Fitting a minibinder to a c-type cytochrome

A cysteine lies at the heart of this binding site, with a pair of valines and a proline-rich loop nearby. It belongs to the CXXCH motif, through which c-type cytochromes attach their heme. Our target is one such cytochrome from Pseudomonadota, possibly a single domain of the protein, and our binder has 84 residues. Every structure and outcome here comes from a model's prediction, and none from an experiment.

Target sequence: MKPLLTSLLLAAAMLAGQAHASAELAQKNNCLACHSVDKKVVGPAFKDIAAKYKGQNVQAKLEEKVKKGGSGSFGPVPMPPNPQVSDADLKTLVKWILSQ

Starting binder: RSHIYEILEMIDAFLENREEVNDELVRIYRRYRRRDHGDERESLRDLYRDLDRLERELAQSDDLQLRQFLQMLRQQIRQMLAAQ

In silico complex, binder last:
Amino acid sequence: MKPLLTSLLLAAAMLAGQAHASAELAQKNNCLACHSVDKKVVGPAFKDIAAKYKGQNVQAKLEEKVKKGGSGSFGPVPMPPNPQVSDADLKTLVKWILSQ
Amino acid sequence: RSHIYEILEMIDAFLENREEVNDELVRIYRRYRRRDHGDERESLRDLYRDLDRLERELAQSDDLQLRQFLQMLRQQIRQMLAAQ
């Protein structure tokens, strides 16, 4: 079996694993208690967040909103603060949310 | 805004927007929605205990979102009580 075929299969698995790991990170940090990708629960669907900010540079703004909490962008129910989420995880989570 | 009503608004949104409805969470919501919260700290402690009991009853449930929601609410209430 040629090593090039093996390398392509491993690369595809790593890309799928990376997307799955970002969803797992959302689960681990309790984001999915109040959100889902495609339907509103307590907070907006991640797809609706991504659509609202399409083409805008809001990465840092959303990182701060996740960490400190707040309301107003999608309705009056506030998002609780999440000070326990590391800065590295916060960057990964927001990038993943905005890609939805 | 009052901490107890902030928690109740989150419960209300959760109940309204999910297809799956837990009857005990509905009963908890209604109990605290109708109550006069003259002593907010006592109401928060009572709500914490009711949510903790429900979370334990659901320990074997496959409704992970509900279990995590209850855990998050208890954590919020604990933080609210600690800040006072």

The binder meets the target with two helices. Its first helix lies against target residues V41, V42, P78 and P80. Its fourth reaches that cysteine, C34, along with the target's Q27, N30, L32, A33, V42 and P80. Each mutant is built on the best design so far and compared with it.

We begin with M10A/F14L, in the binder's first helix, which is predicted to bind more weakly than the starting design. M10 rests against the target's V42 and P80, whereas alanine only grazes V42 and V77. Leucine at 14 keeps the phenylalanine's contact with V42 but loses V41. Both substitutions take bulk away from a nonpolar patch, so either could be responsible. The starting design stays.

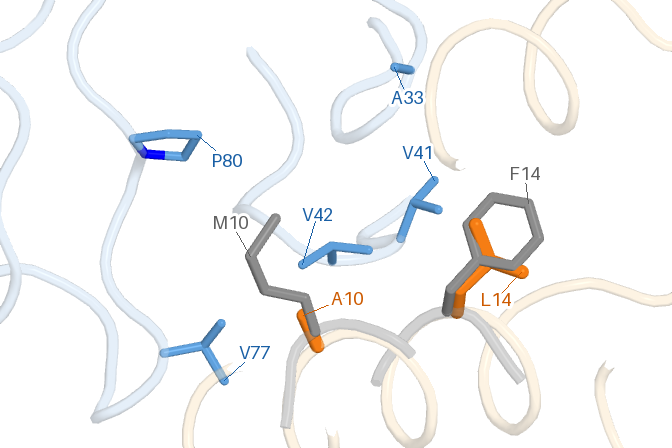
M10A/F14L near target A33, V41, V42, V77 and P80, with old side chains in gray, new ones in orange and target residues in blue. Dashes in these pictures mark polar contacts in a single prediction; a bond that most other predictions lack is treated as absent in the text.

According to the structural model, E6R/F69Y greatly decreases binding. Beforehand, the binder's E6 touches target P78, and its F69 sits against C34 and V42. The mutant cannot be placed on the target with confidence, so there are no new contacts to interpret. Neither substitution is kept.

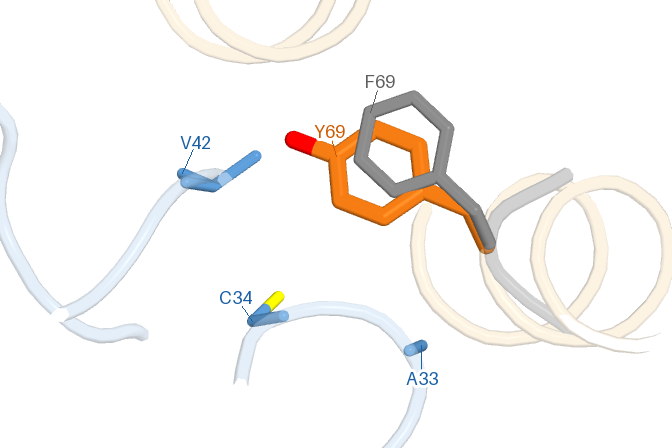
F69Y beside target A33, C34 and V42.

Q68A/M72Q, in the fourth helix, may leave the binder about as potent as before. Alanine gives up Q68's hydrogen bonds to the target's Q27 and N30, retaining only the contact with A33. Meanwhile, glutamine at 72 forms a hydrogen bond to N30, where methionine only brushes C34 and P80. The gain may offset the loss, and the starting design remains in place.

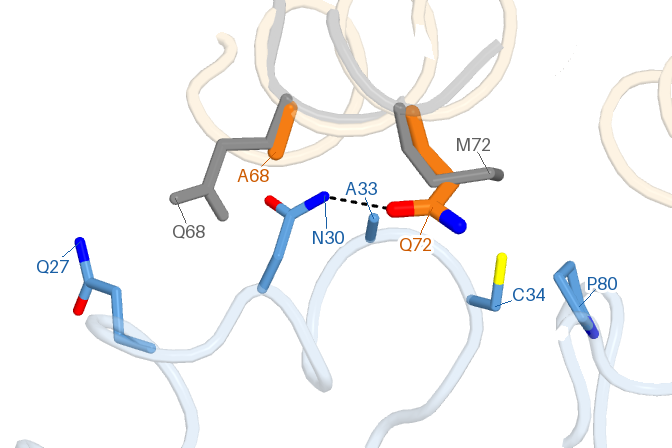
Q68A/M72Q with target Q27, N30, A33, C34 and P80.

The Q76F variant looks like a better binder in the model. Glutamine at this fourth-helix position contacts only the target's P80, but phenylalanine spreads across P78, P80 and P81. The binder's M72 also settles against P80, though Q68 loses touch with A33. Aromatic rings stack well against prolines, which is a plausible source of the gain. Q76F becomes the best design so far.

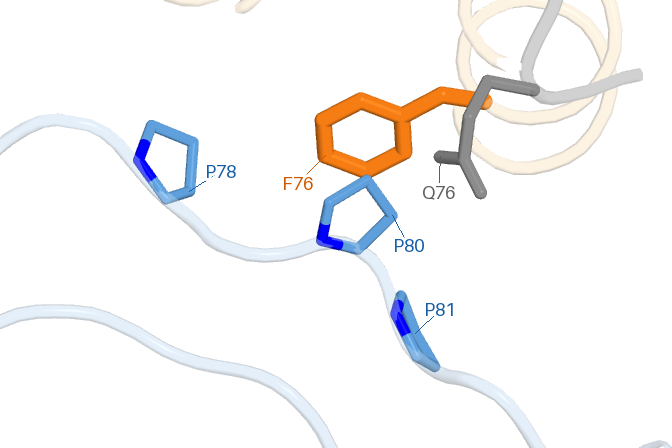
Q76F against target P78, P80 and P81.

So, M10L/F76Q versus the best design so far: the variant is predicted to bind far more weakly. Restoring glutamine at 76 shrinks that contact to target P80 alone. Leucine at 10 merely skims V42, V77 and P78, whereas methionine lies firmly against V42, P78 and P80. The drop is larger than the gain from Q76F, which suggests that branched leucine also costs something. M10 and F76 stay.

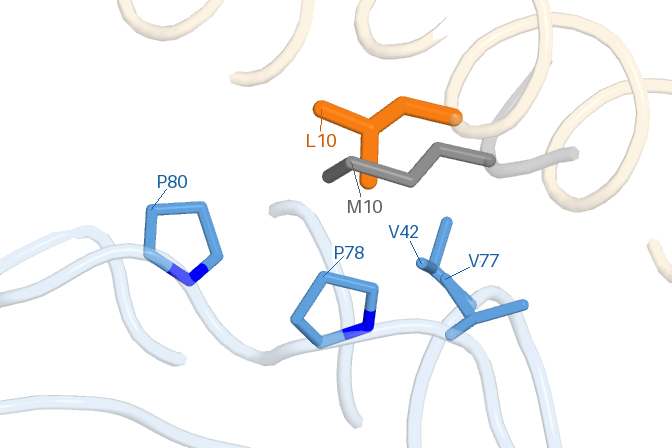
M10L near target V42, V77, P78 and P80.

In the structural model, E6N/F69Y reduces binding sharply. Asparagine at 6 still touches the target's P78, and tyrosine at 69 keeps C34 and V42 while adding A33, so the contacts do not explain the result. One possibility is that tyrosine's hydroxyl is costly to bury in a largely nonpolar spot. The pair is dropped.

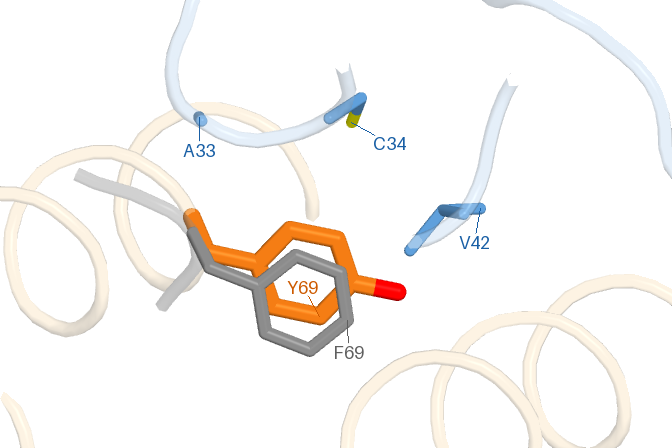
F69Y next to target A33, C34 and V42.

F14V/Q71S is expected to make the binder less potent. F14 covers the target's V41 and V42, while the shorter valine scarcely reaches V42. Serine at 71 gives up only a faint contact with target N30. The lost coverage at 14 is the likelier cause, though the two changes are not tested apart. Neither is carried forward.

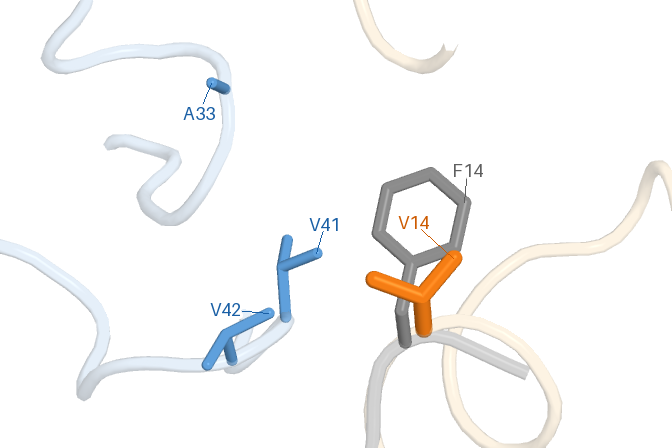
F14V with target A33, V41 and V42.

E6Q/E9M, in the first helix, looks computationally like a better binder than the best design so far. Position 6 touches target P78 with either side chain. Methionine at 9 lightly brushes P76, V77 and P78, where glutamate only grazes V77. Elsewhere, the binder's R18 picks up V41 and its Q68 regains A33. Removing negative charges from beside a nonpolar loop may be what helps, and both substitutions are kept.

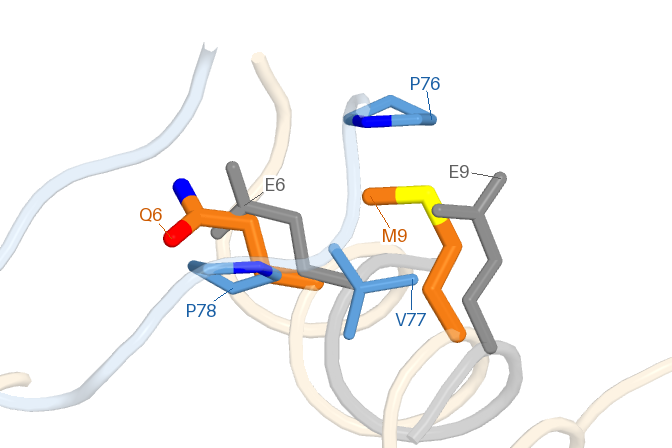
E6Q/E9M along target P76, V77 and P78.

Next, Q65R versus the best design so far: the prediction is weaker binding. In the fourth helix, Q65 hydrogen-bonds to the backbone of target L32 and leans on A33. Arginine preserves both, adds a hydrogen bond to the H35 backbone and reaches V41, while the binder's R18 loses V41. The extra contacts do not account for the decline, though a bulky, charged group may be hard to accommodate here. Q65 stays.

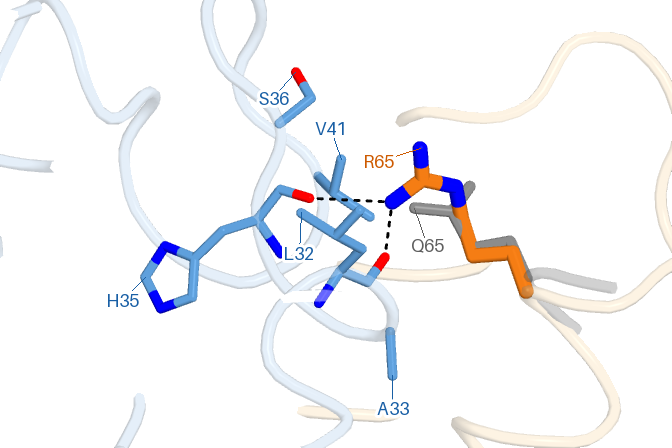
Q65R among target L32, A33, H35, S36 and V41.

By the model's estimate, M10R/F14M greatly decreases binding. Methionine at 14 still covers the target's V41 and V42. Arginine at 10 contacts V42 and V77 and hydrogen-bonds to the P78 backbone, but loses P80. Other contacts shift too, with the binder's F69 leaving C34 and its Q6 and M72 leaving the proline loop. A charge among nonpolar residues is the natural suspect, but it is not isolated. Both substitutions are discarded.

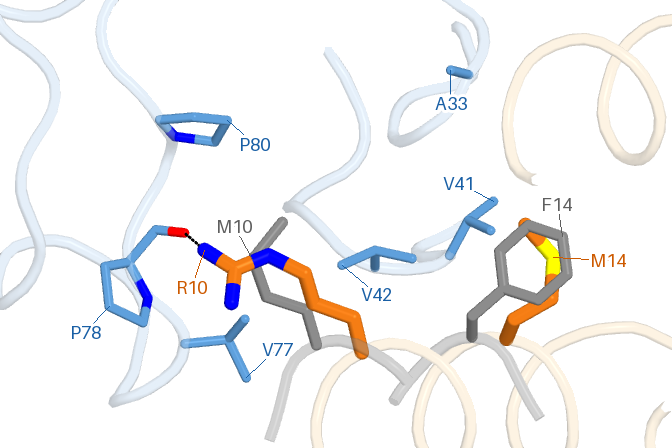
M10R/F14M with target A33, V41, V42, V77, P78 and P80.

M72V/Q75R, in the fourth helix, is predicted to render the binder far more potent. Position 72 trades methionine's contact with target P80 for valine's with N30. At 75, a hydrogen bond to target Q84 gives way to arginine lying against that residue. The binder's Q68 gains contact with N30 and a hydrogen bond to the Q27 backbone, and its Q79 bonds to the P81 backbone. The helix may be seating better along its length, though neither substitution can claim the credit alone. This is now the best design so far.

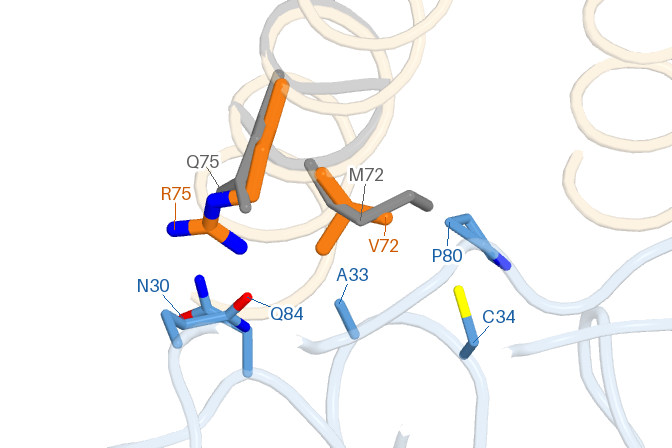
M72V/Q75R near target N30, A33, C34, P80 and Q84.

The F76V variant looks like a worse binder in the prediction. Phenylalanine here covers the target's P80 and P81, but valine reaches only P80. The binder's Q79 also loses P81, and its M10 loses P78. New hydrogen bonds from binder R75 to Q84 and the P81 backbone evidently fail to compensate. Being nonpolar seems insufficient at 76 without the breadth of a ring, so F76 remains.

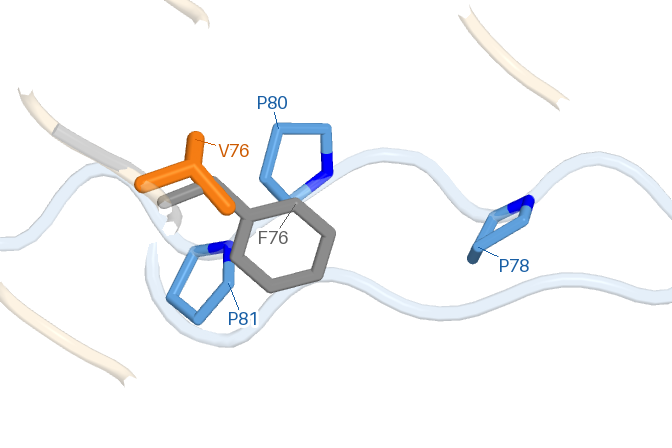
F76V beside target P78, P80 and P81.

So, Q6E/R74K versus the best design so far: the two are computed to bind about equally. Position 6 touches target P78 either way, and neither arginine nor lysine at 74 makes a lasting contact with the target. Since glutamate can return at no apparent cost, M9 probably supplied the earlier gain from E6Q/E9M. The design is left as it is.

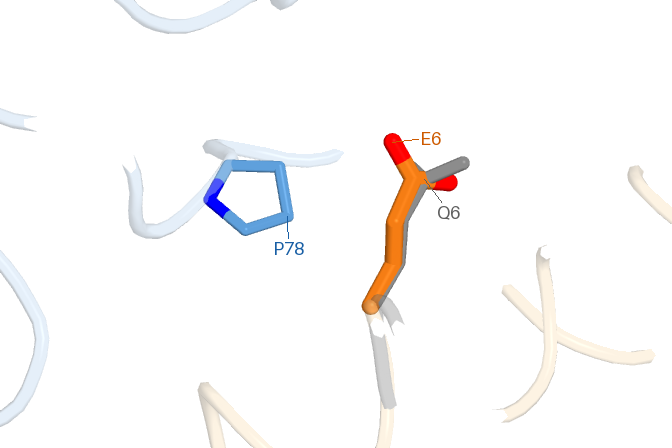
Q6E next to target P78.

According to the model, Q6E/F69Y decreases binding. Glutamate keeps the contact with target P78, and tyrosine again adds A33 to phenylalanine's C34 and V42. Because Q6E looks harmless alongside R74K, the evidence points to the tyrosine. Every mutant carrying it fares worse, consistent with a hydroxyl that suits this spot poorly. F69 stays.

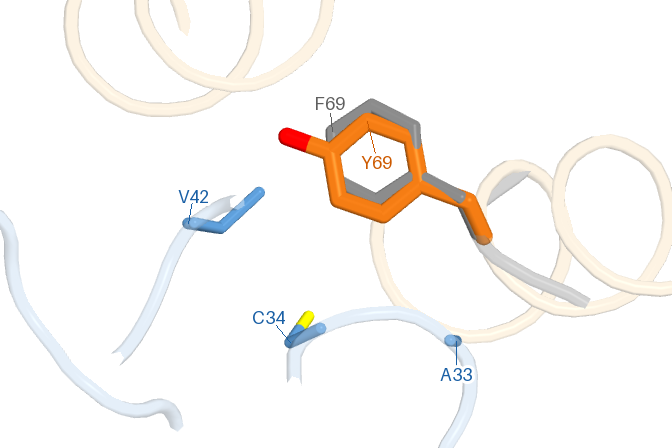
F69Y against target A33, C34 and V42.

Q65M/V72A is expected to leave the binder far less potent. Methionine at 65 touches the target's A33 and V41, but cannot make glutamine's hydrogen bond to the L32 backbone. Alanine at 72 has no persistent contact, whereas valine meets N30. The binder's Q68 also loses its bond to the Q27 backbone and its snug fit against N30. Either substitution could be loosening this part of the fourth helix, and neither is kept.

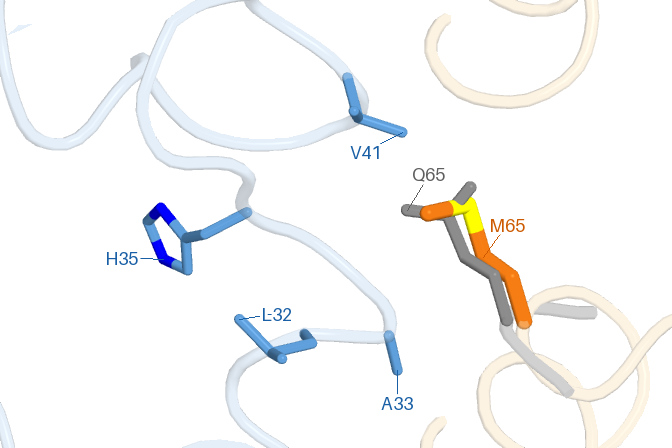
Q65M with target L32, A33, H35 and V41.

In the model, L64M looks like neither a better nor a worse binder. Leucine and methionine both rest against the target's Q27, so this fourth-helix position appears to accept either nonpolar side chain. L64 is retained.

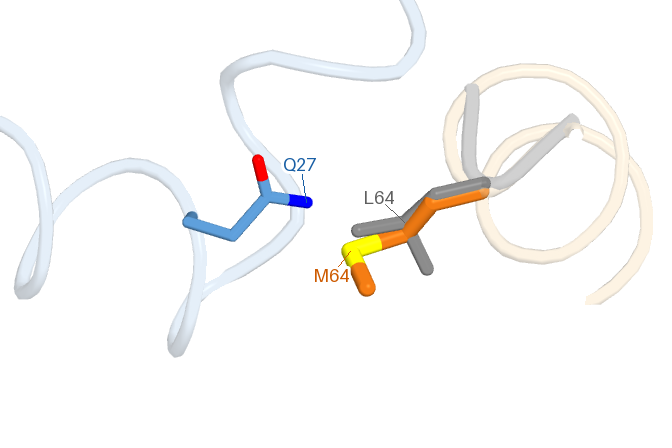
L64M beside target Q27.

The best design overall carries E6Q/E9M/M72V/Q75R/Q76F. It is predicted to bind far better than the starting design, and its interface is modelled with confidence.

Final binder: RSHIYQILMMIDAFLENREEVNDELVRIYRRYRRRDHGDERESLRDLYRDLDRLERELAQSDDLQLRQFLQVLRRFIRQMLAAQ

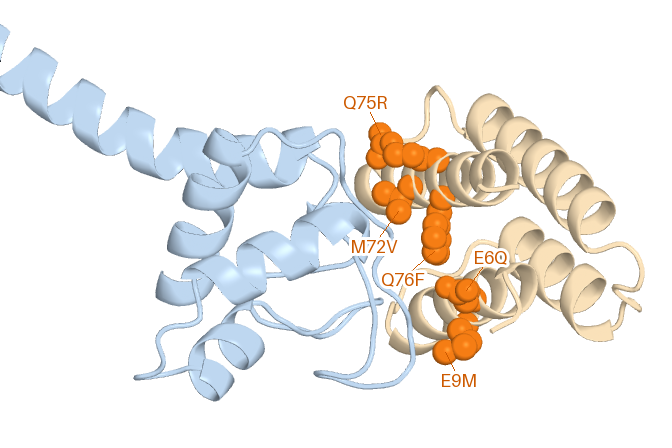
The whole final complex, with the target in pale blue, the binder in pale orange and side chains that differ from the start as orange spheres.

For this target, the predictions favor broad nonpolar coverage of the valines and the proline loop. The clearest case is binder position 76, where phenylalanine over target P80 and P81 outperforms both glutamine and valine. They also favor M10 across the target's V42, P78 and P80, F14 over V41 and V42, F69 against C34 and V42, and probably M9 beside P76 and V77, although that evidence comes from paired substitutions.

Along the more polar stretch of the site, the predictions favor glutamine at binder position 65, bonded to the target's L32 backbone, and V72 together with R75, meeting target N30 and Q84. Binder positions 64 and 74 seem to tolerate conservative swaps, and 6 appears to take glutamine or glutamate. The changes to avoid, going by the model, are smaller side chains at 10, 14 and 76, tyrosine at 69, and arginine at 65 or probably 10, even where arginine offers a new hydrogen bond.